Side-chain substitutions in a minibinder against a MarR family protein

The target is a MarR family protein from Lactobacillales, a member of a family of bacterial transcriptional regulators. The site spans a helical surface, where hydrophobic side chains lie among lysines, and a neighbouring region of loops and strands rich in glutamate.

Target sequence: MSNLTQEWLNRTREQKKNLELLETRLIEESNITLNEYYVLYFLNISEEKEMRLNDLQLEIGLSQSAMSRMISRMENKNCSLIERHCCMTDRRGIYIGITKSGFLKLKSSQKIVDSIVRKFLN

Starting sequence of the 89-residue binder: PSAADRRTAADHRSTLAQLGPDEDPMDYVLWYKRRQAREILHLASRLLGADPEERARQVGRATAQARRDFALLIEVLPESVKERAEALQ

Folding the sequences together gives this model.
């Protein structure tokens, strides 16, 4: 008898374990969460090294309130990892840019993420 | 080279050293160049109400300073990436 529920449970349990391992190591060694790592990642791969807050929120997939709190935390770390500003031609838009401290944090964190994720991806 | 130039070059060397030998220096180069462009755009925006000639002078000075600072970054890059970085000038 094929058991699709058991296959689903096996897959989701392994994914949950992998995410927990990754985030535990990232917090311990780099003092950022996985979502904070994703913020730095997306800002860095963008052509302008900045993104509209709404566009960044769509990539991360957080609610507006969770996104706002995370952005505030990243701005308020001992060295600000990101900076926000209003666009001069569109004062309704908020843009998020990656700072020098954020760039350095991304690169050190990426080594941690890569070492762990390599085992999850074939 | 001025004392400010030596400090700027030293800051670039320090940043490149923190990244380590396994990182592609071009990622830092691109980040730095985009930051310079953003700073110049912010300056130009702050001056929208100023006399057009004064705005042009201030933006021109900032652009010239940015070009000098970027040249200092190129000087401290590994030879393998200097040509690629020079293409961004």
């Amino acid at each position: 008898m094929s058991n699709l529920t058991q296959e689903w449970l096996n897959r989701t349990r392994e994914q949950k374990k992998n995410l927990e391992l990754l985030e535990t190591r990232l917090i311990e060694e780099s003092n950022i969460t996985l979502n904070e790592y994703y913020v730095l990642y997306f800002l860095n791969i963008s052509e302008e090294k900045e993104m509209r807050l709404n566009d960044l929120q769509l990539e991360i997939g957080l609610s507006q309130s969770a996104m706002s709190r995370m952005i505030s935390r990243m701005e308020n770390k001992n060295c600000s990892l990101i900076e926000r500003h209003c666009c001069m031609t569109d004062r309704r838009g908020i843009y998020i840019g990656i700072t020098k401290s954020g760039f350095l944090k991304l690169k050190s964190s990426q080594k941690i993420v890569d070492s762990i994720v390599r085992k999850f991806l074939n | 080279p001025s004392a400010a130039d030596r400090r700027t070059a030293a800051d670039h060397r320090s940043t490149l050293a923190q990244l380590g030998p396994d990182e592609d220096p071009m990622d830092y180069v691109l980040w730095y160049k985009r930051r310079q462009a953003r700073e110049i755009l912010h300056l130009a925006s702050r001056l929208l109400g100023a006399d057009p000639e004064e705005r042009a002078r201030q933006v021109g000075r900032a652009t010239a300073q940015a070009r000098r600072d970027f040249a200092l970054l190129i000087e401290v890059l590994p030879e393998s990436v200097k040509e690629r970085a020079e293409a961004l000038q």

At the outset, binder residues T15 and Q18 in helix 1, L19 and E23 in the following loop, and D27, Y28 and W31 in helix 2 meet the target helix that carries K100, F103, L104, K107 and K111. Further along helix 2, binder R34, R35, R38 and H42 face the target's E47, E48, K49, E50, E83 and H85. All structures and outcomes here are computed predictions, and real binding may differ. Each variant is made from the current lead, the best design up to that point, and substituted positions always belong to the binder.

1. E to D at position 23 is predicted to bind better than the starting design. In this loop, glutamate lies against target K107 and K111 and forms a salt bridge with K107. Aspartate still touches K107 but pairs with K111, while binder L19 loses its contact with target L104 and its backbone hydrogen bond to K111. The charge is unchanged, so the shorter side chain probably places it more suitably between the lysines. This variant becomes the current lead.

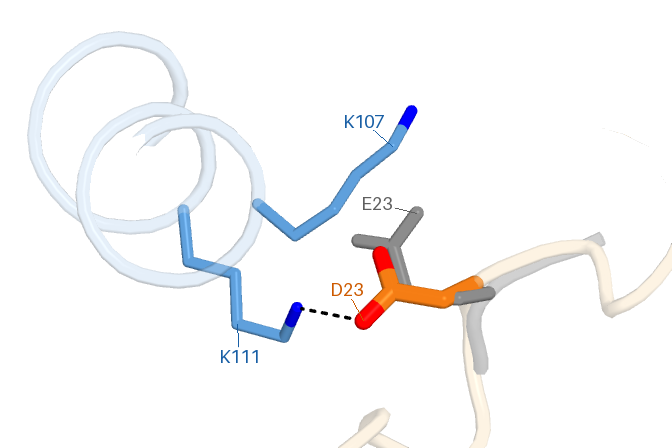
E to D at position 23 beside target K107 and K111, with the old side chain in gray, the new one in orange and target residues in blue. Each close-up shows one of several predicted models, with close polar atoms joined by dashes; the text goes by what most predictions agree on, which may be fewer bonds.

2. T to N at position 15, together with Q to F at position 18, scores far below the current lead. In the lead's first helix, T15 hydrogen-bonds to target K100, and both T15 and Q18 rest against target L104. The variant cannot be placed reliably on the target, so there are no new contacts to interpret, and neither substitution can be blamed alone.

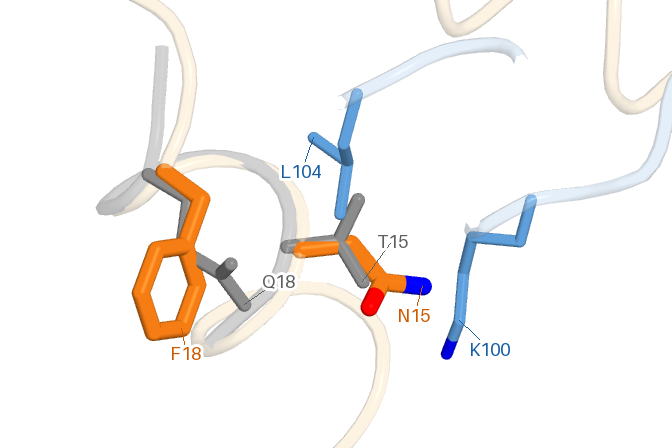
T to N at position 15 and Q to F at position 18, laid onto the lead's pose near target K100 and L104.

3. A to E at position 50 scores about level with the current lead. Neither side chain makes a lasting contact with the target from this loop, which presumably leaves the added charge with little to do. Alanine stays.

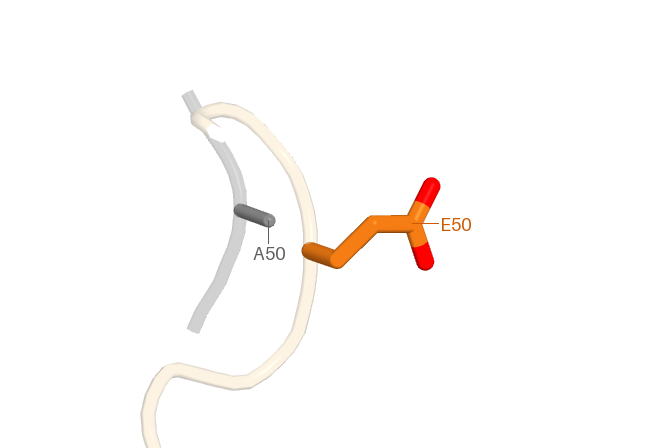
A to E at position 50, with no target residue close enough to be drawn.

4. With R to Y at position 34, the design is predicted to bind far better. The arginine in helix 2 hydrogen-bonds to the backbone of target E47 and lies along E48 and K49; tyrosine gives up that bond and packs across the same loop. Next to it, binder R35 gains a salt bridge to target E50, along with packing and a backbone hydrogen bond at K49, although binder T15 loses its bond to K100. The benefit may come from the ring's packing, the neighbour's rearrangement or both. Y34 joins D23 in the current lead.

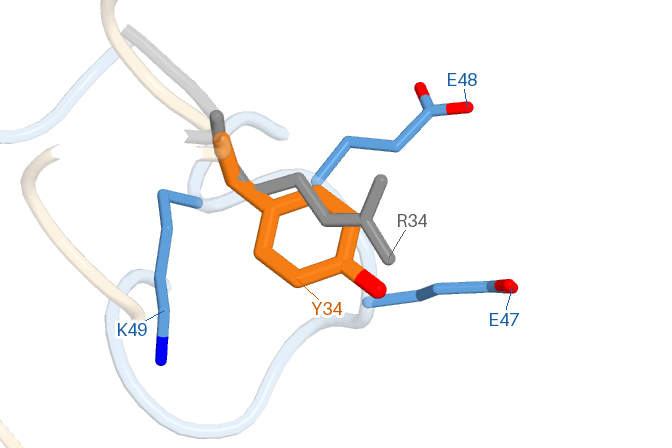
R to Y at position 34, with target E47, E48 and K49.

5. L to R at position 41 scores below the current lead. Leucine has no stable partner from this part of helix 2, whereas arginine forms salt bridges with target E48 and E50. Meanwhile, binder R35 lets go of target K49 and E50, and binder R38 picks up E83 and the K49 backbone. The arginines may be competing for the same acidic patch in this setting. The substitution is not kept.

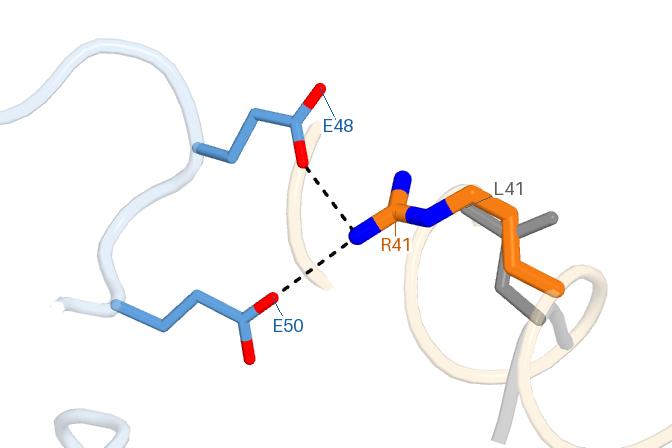
L to R at position 41, with target E48 and E50.

6. Changing R to Y at position 35 gives a variant predicted to bind worse. This helix 2 arginine pairs with target E50 and E83 and hydrogen-bonds to the backbone of K49 and I98. Tyrosine holds no steady contact, and the binder shifts on the target. A neutral ring seems a poor replacement for a group that offers both positive charge and hydrogen bond donors.

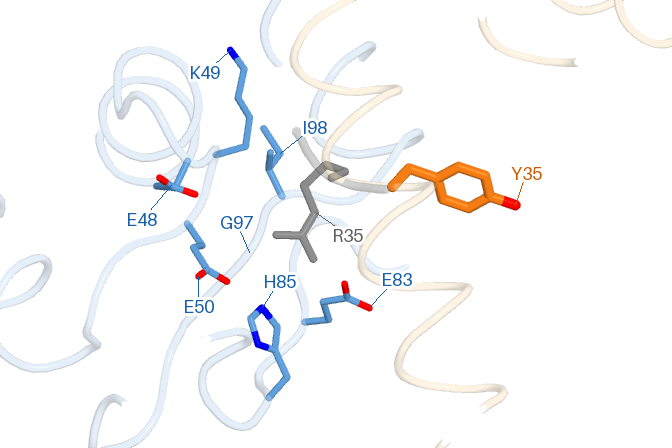
R to Y at position 35, among target residues including K49, E50, E83 and I98.

7. Q to Y at position 18 falls far below the current lead. Both side chains touch target L104, but with tyrosine present, binder T15 leaves L104 and binder R35 loses its hold on target K49. The ring may be too bulky for the way helix 1 sits. That would also fit variant 2, though the phenylalanine there comes with another substitution.

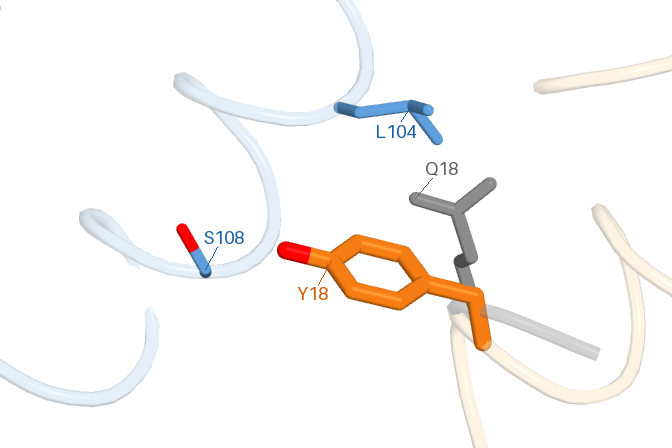
Q to Y at position 18, with target L104 and S108.

8. Y to W at position 28 is predicted to bind far worse. Tyrosine, early in helix 2, rests on target F103. Tryptophan keeps that contact and also reaches K100, while binder T15 comes away from target L104 and binder R35 from K49. The larger ring plausibly disturbs the fit around it, despite touching more of the target.

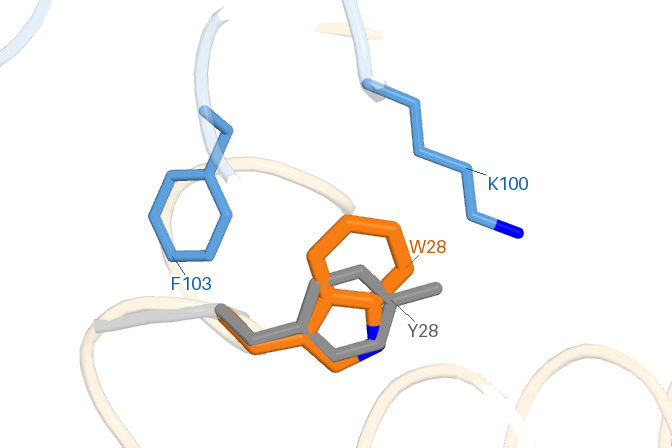
Y to W at position 28, with target K100 and F103.

9. R to I at position 38 scores far below the current lead. From helix 2, arginine reaches target E48 and E50 and forms salt bridges with them. Isoleucine only grazes E50, E83 and H85, and binder H42 loses its hydrogen bond to E50. A short, branched hydrocarbon has no way to complement this acidic surface, which likely accounts for the drop.

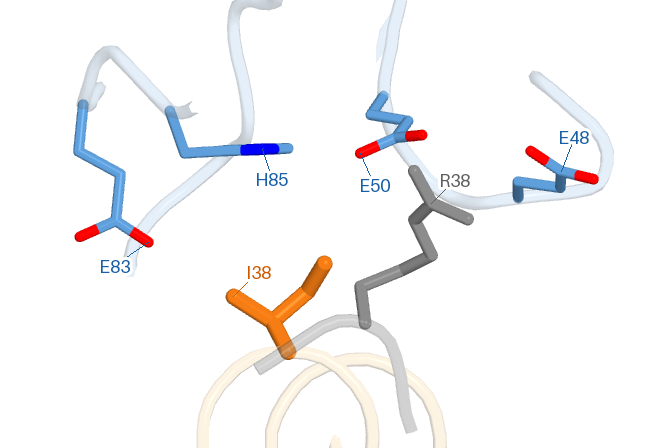
R to I at position 38, with target E48, E50, E83 and H85.

10. For R to K at position 38, the prediction is far worse binding. Lysine pairs with target E83 in place of E48 and E50, and binder R35 loses its contacts with K49 and E50. Taken with the isoleucine result, this suggests that positive charge alone is insufficient: the position seems to need the reach and broad hydrogen-bonding group of arginine.

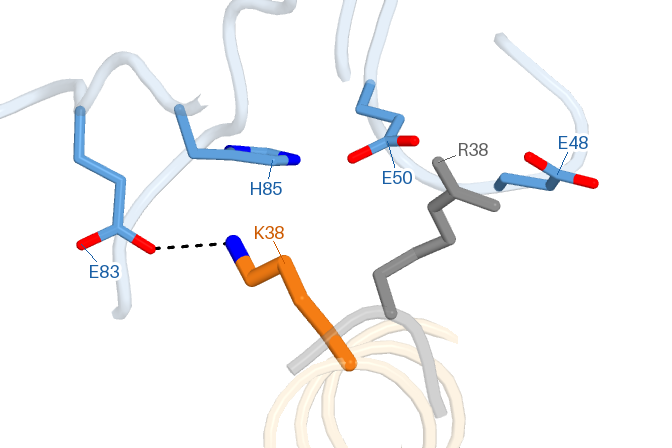
R to K at position 38, with target E48, E50, E83 and H85.

11. G to E at position 20 scores far below the current lead. The loop glycine only brushes target K111. Glutamate packs against that lysine and binder D22 gains a salt bridge to it, but binder L19 leaves target K107 and binder R35 leaves K49. These exchanges do not clearly explain so large a loss. Glycine may permit a loop conformation that glutamate strains.

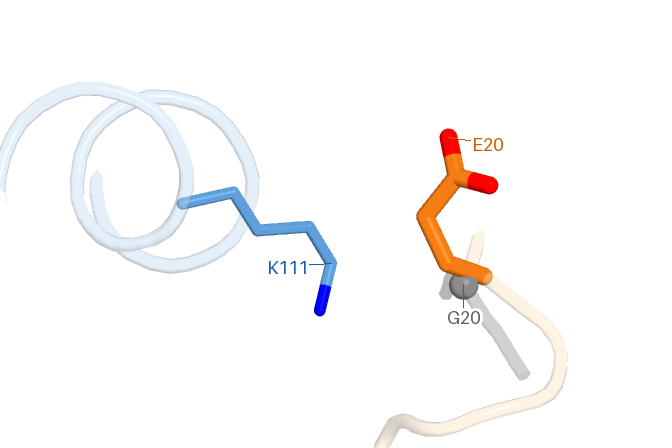
G to E at position 20, with target K111.

12. Y to N at position 34 is predicted to bind far worse. Asparagine touches target E48 and K49 and replaces the ring's packing on E47 with a backbone hydrogen bond, much like the original arginine. Binder R35 also loses the contacts with target K49 and E50 that arrived with tyrosine. Bonding to the E47 backbone therefore appears to be a poor trade at this position.

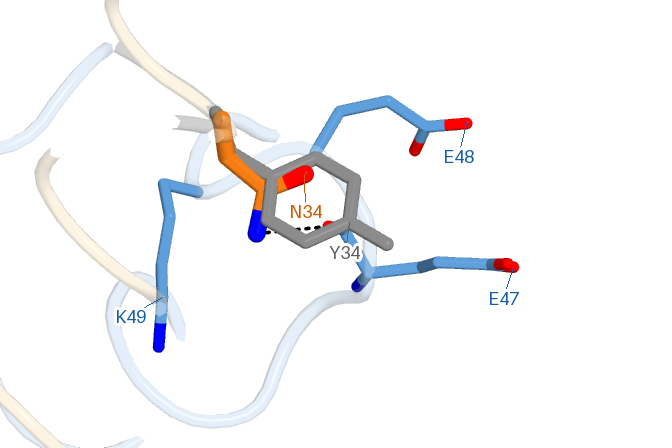
Y to N at position 34, with target E47, E48 and K49.

13. L to R at position 41, combined with S to E at position 45, scores about the same as the current lead. Neither original helix 2 residue holds a steady contact. R41 now pairs with target E48 and E50, and E45 hydrogen-bonds to target H85, while binder R35 and R38 rearrange as in variant 5. Since R41 alone scores lower, E45 seems to offset its cost, perhaps through that hydrogen bond. The pair is not carried forward.

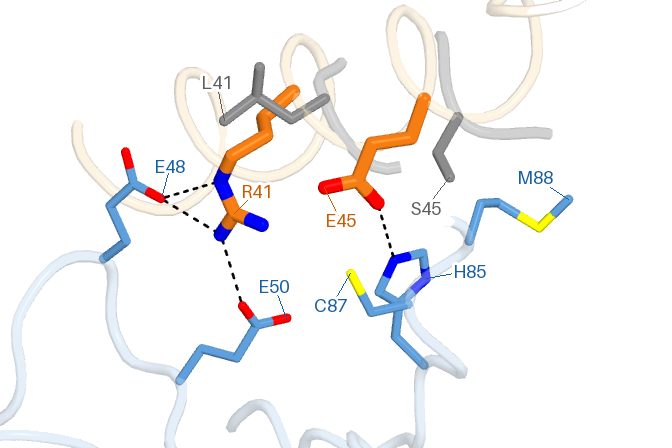
L to R at position 41 and S to E at position 45, near target E48, E50, H85, C87 and M88.

14. Y to G at position 34, combined with L to R at position 41, is predicted to bind better. Glycine makes only glancing contact with the target loop that tyrosine covered. R41 packs against target E48 and forms salt bridges with E48 and E50, binder A37 settles onto E48, and binder L19 gains contact with F103. Binder R35 again loses target K49 and E50, so that loss cannot by itself explain the earlier setbacks. Only the glycine separates this design from variant 5, so it helps when R41 is present, possibly by letting helix 2 approach E48 more closely. Glycine without R41 is untested. Both substitutions enter the current lead.

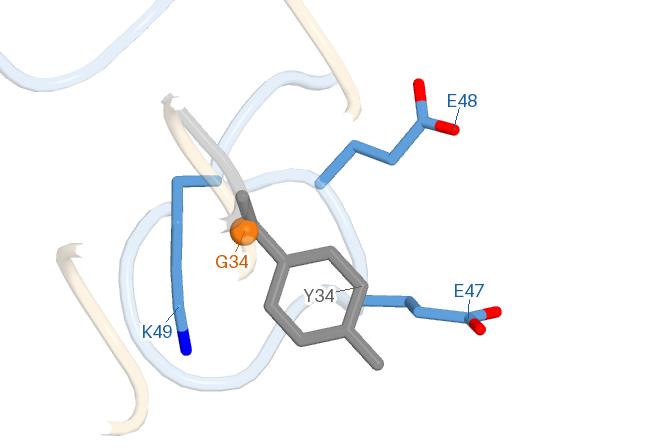
Y to G at position 34, with target E47, E48 and K49.

15. R to N at position 41, with R to W at position 46, leaves predicted binding about unchanged. Asparagine replaces the salt bridges to target E48 and E50 with a hydrogen bond to E48. Further along helix 2, where R46 has no stable partner, tryptophan lies against target M88, and binder L48 reaches T89. New packing may balance lost charge pairing, but the effects cannot be separated. The current lead stands.

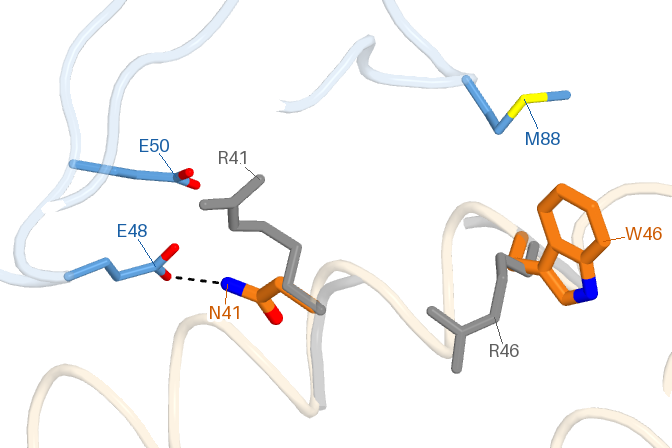
R to N at position 41 and R to W at position 46, with target E48, E50 and M88.

16. L to K at position 30 scores on a par with the current lead. Either side chain only skims target K49 from helix 2, so the position seems too peripheral for the change in charge to matter. Leucine is retained.

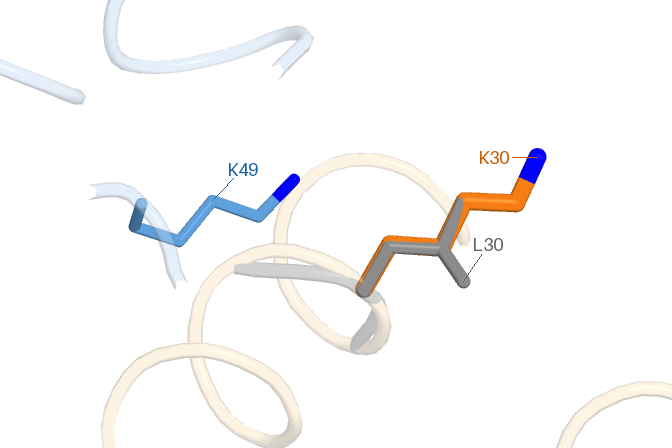
L to K at position 30, with target K49.

17. Y to F at position 28 is predicted to bind about as well as the current lead. Both rings rest on target F103, so the hydroxyl appears dispensable. Alongside the tryptophan result, this points to ring size and shape as the important features. Tyrosine stays.

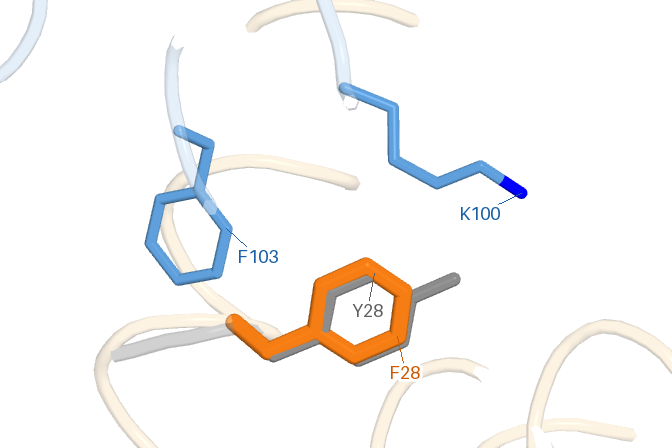
Y to F at position 28, with target K100 and F103.

18. A to R at position 37 scores neither clearly above nor below the current lead. Both residues lean on target E48 from helix 2, and arginine forms no salt bridge, which may be why its charge adds nothing. Alanine is kept.

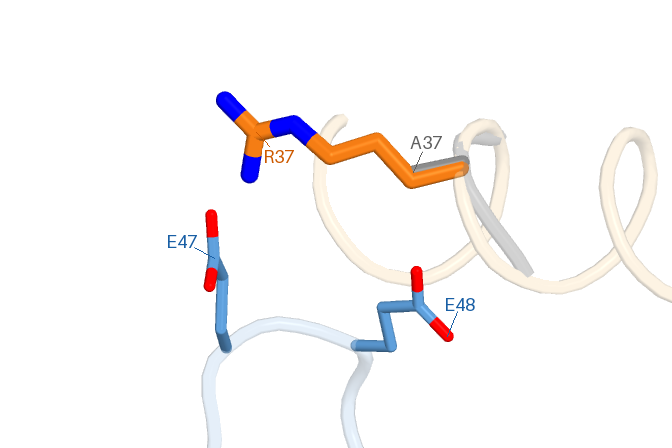
A to R at position 37, with target E47 and E48.

The best design overall is variant 14, which has a confidently modelled interface and is predicted to bind far better than the starting design. Its net substitutions are E to D at position 23, R to G at position 34 and L to R at position 41.

Final sequence: PSAADRRTAADHRSTLAQLGPDDDPMDYVLWYKGRQAREIRHLASRLLGADPEERARQVGRATAQARRDFALLIEVLPESVKERAEALQ

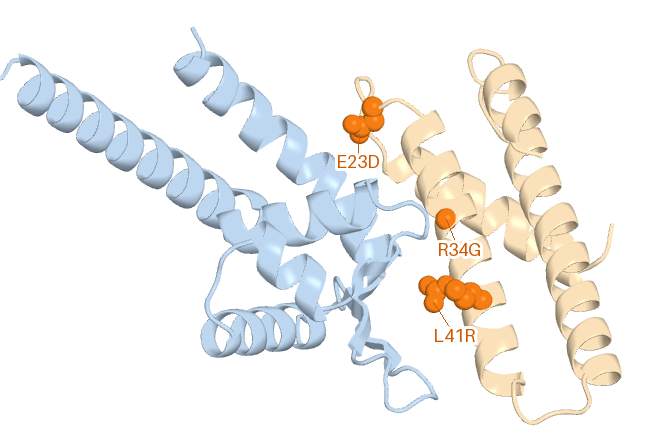
The whole final complex, with the target in pale blue, the binder in pale orange and the side chains that differ from the start as orange spheres.

Against the target's helical surface, the predictions favor closely fitted packing with acidic residues alongside. Binder T15 and Q18 cover target L104, with T15 also bonding to K100, while binder L19, Y28 and W31 gather around F103. Position 28 accepts tyrosine or phenylalanine. Binder D27 pairs with target K107, and aspartate at position 23, preferred over glutamate, pairs with K111. The roles of L19, D27 and W31 rest on modelled contacts alone, since none is varied.

Against the acidic loop and strands, the predictions favor well-placed arginines. Binder R38, which ends up pairing with target E83 and bonding to the I98 backbone, tolerates neither lysine nor isoleucine. Binder R41 engages target E48 and E50, supported by binder A37 on E48 and H42 on E50 and H85. Positions 34 and 41 are best chosen together: tyrosine is the best residue tried at 34 alongside L41, but glycine scores above it alongside R41. Arginine is also preferred to tyrosine at position 35, although it is not among the final design's steady contacts.

The predictions argue against an aromatic ring at binder position 18, glutamate in place of G20, tryptophan at 28, and arginine or asparagine at 34. Charges added at 30, 37 or 50 bring no expected gain. A new contact is best judged together with what the rest of the interface gives up to accommodate it.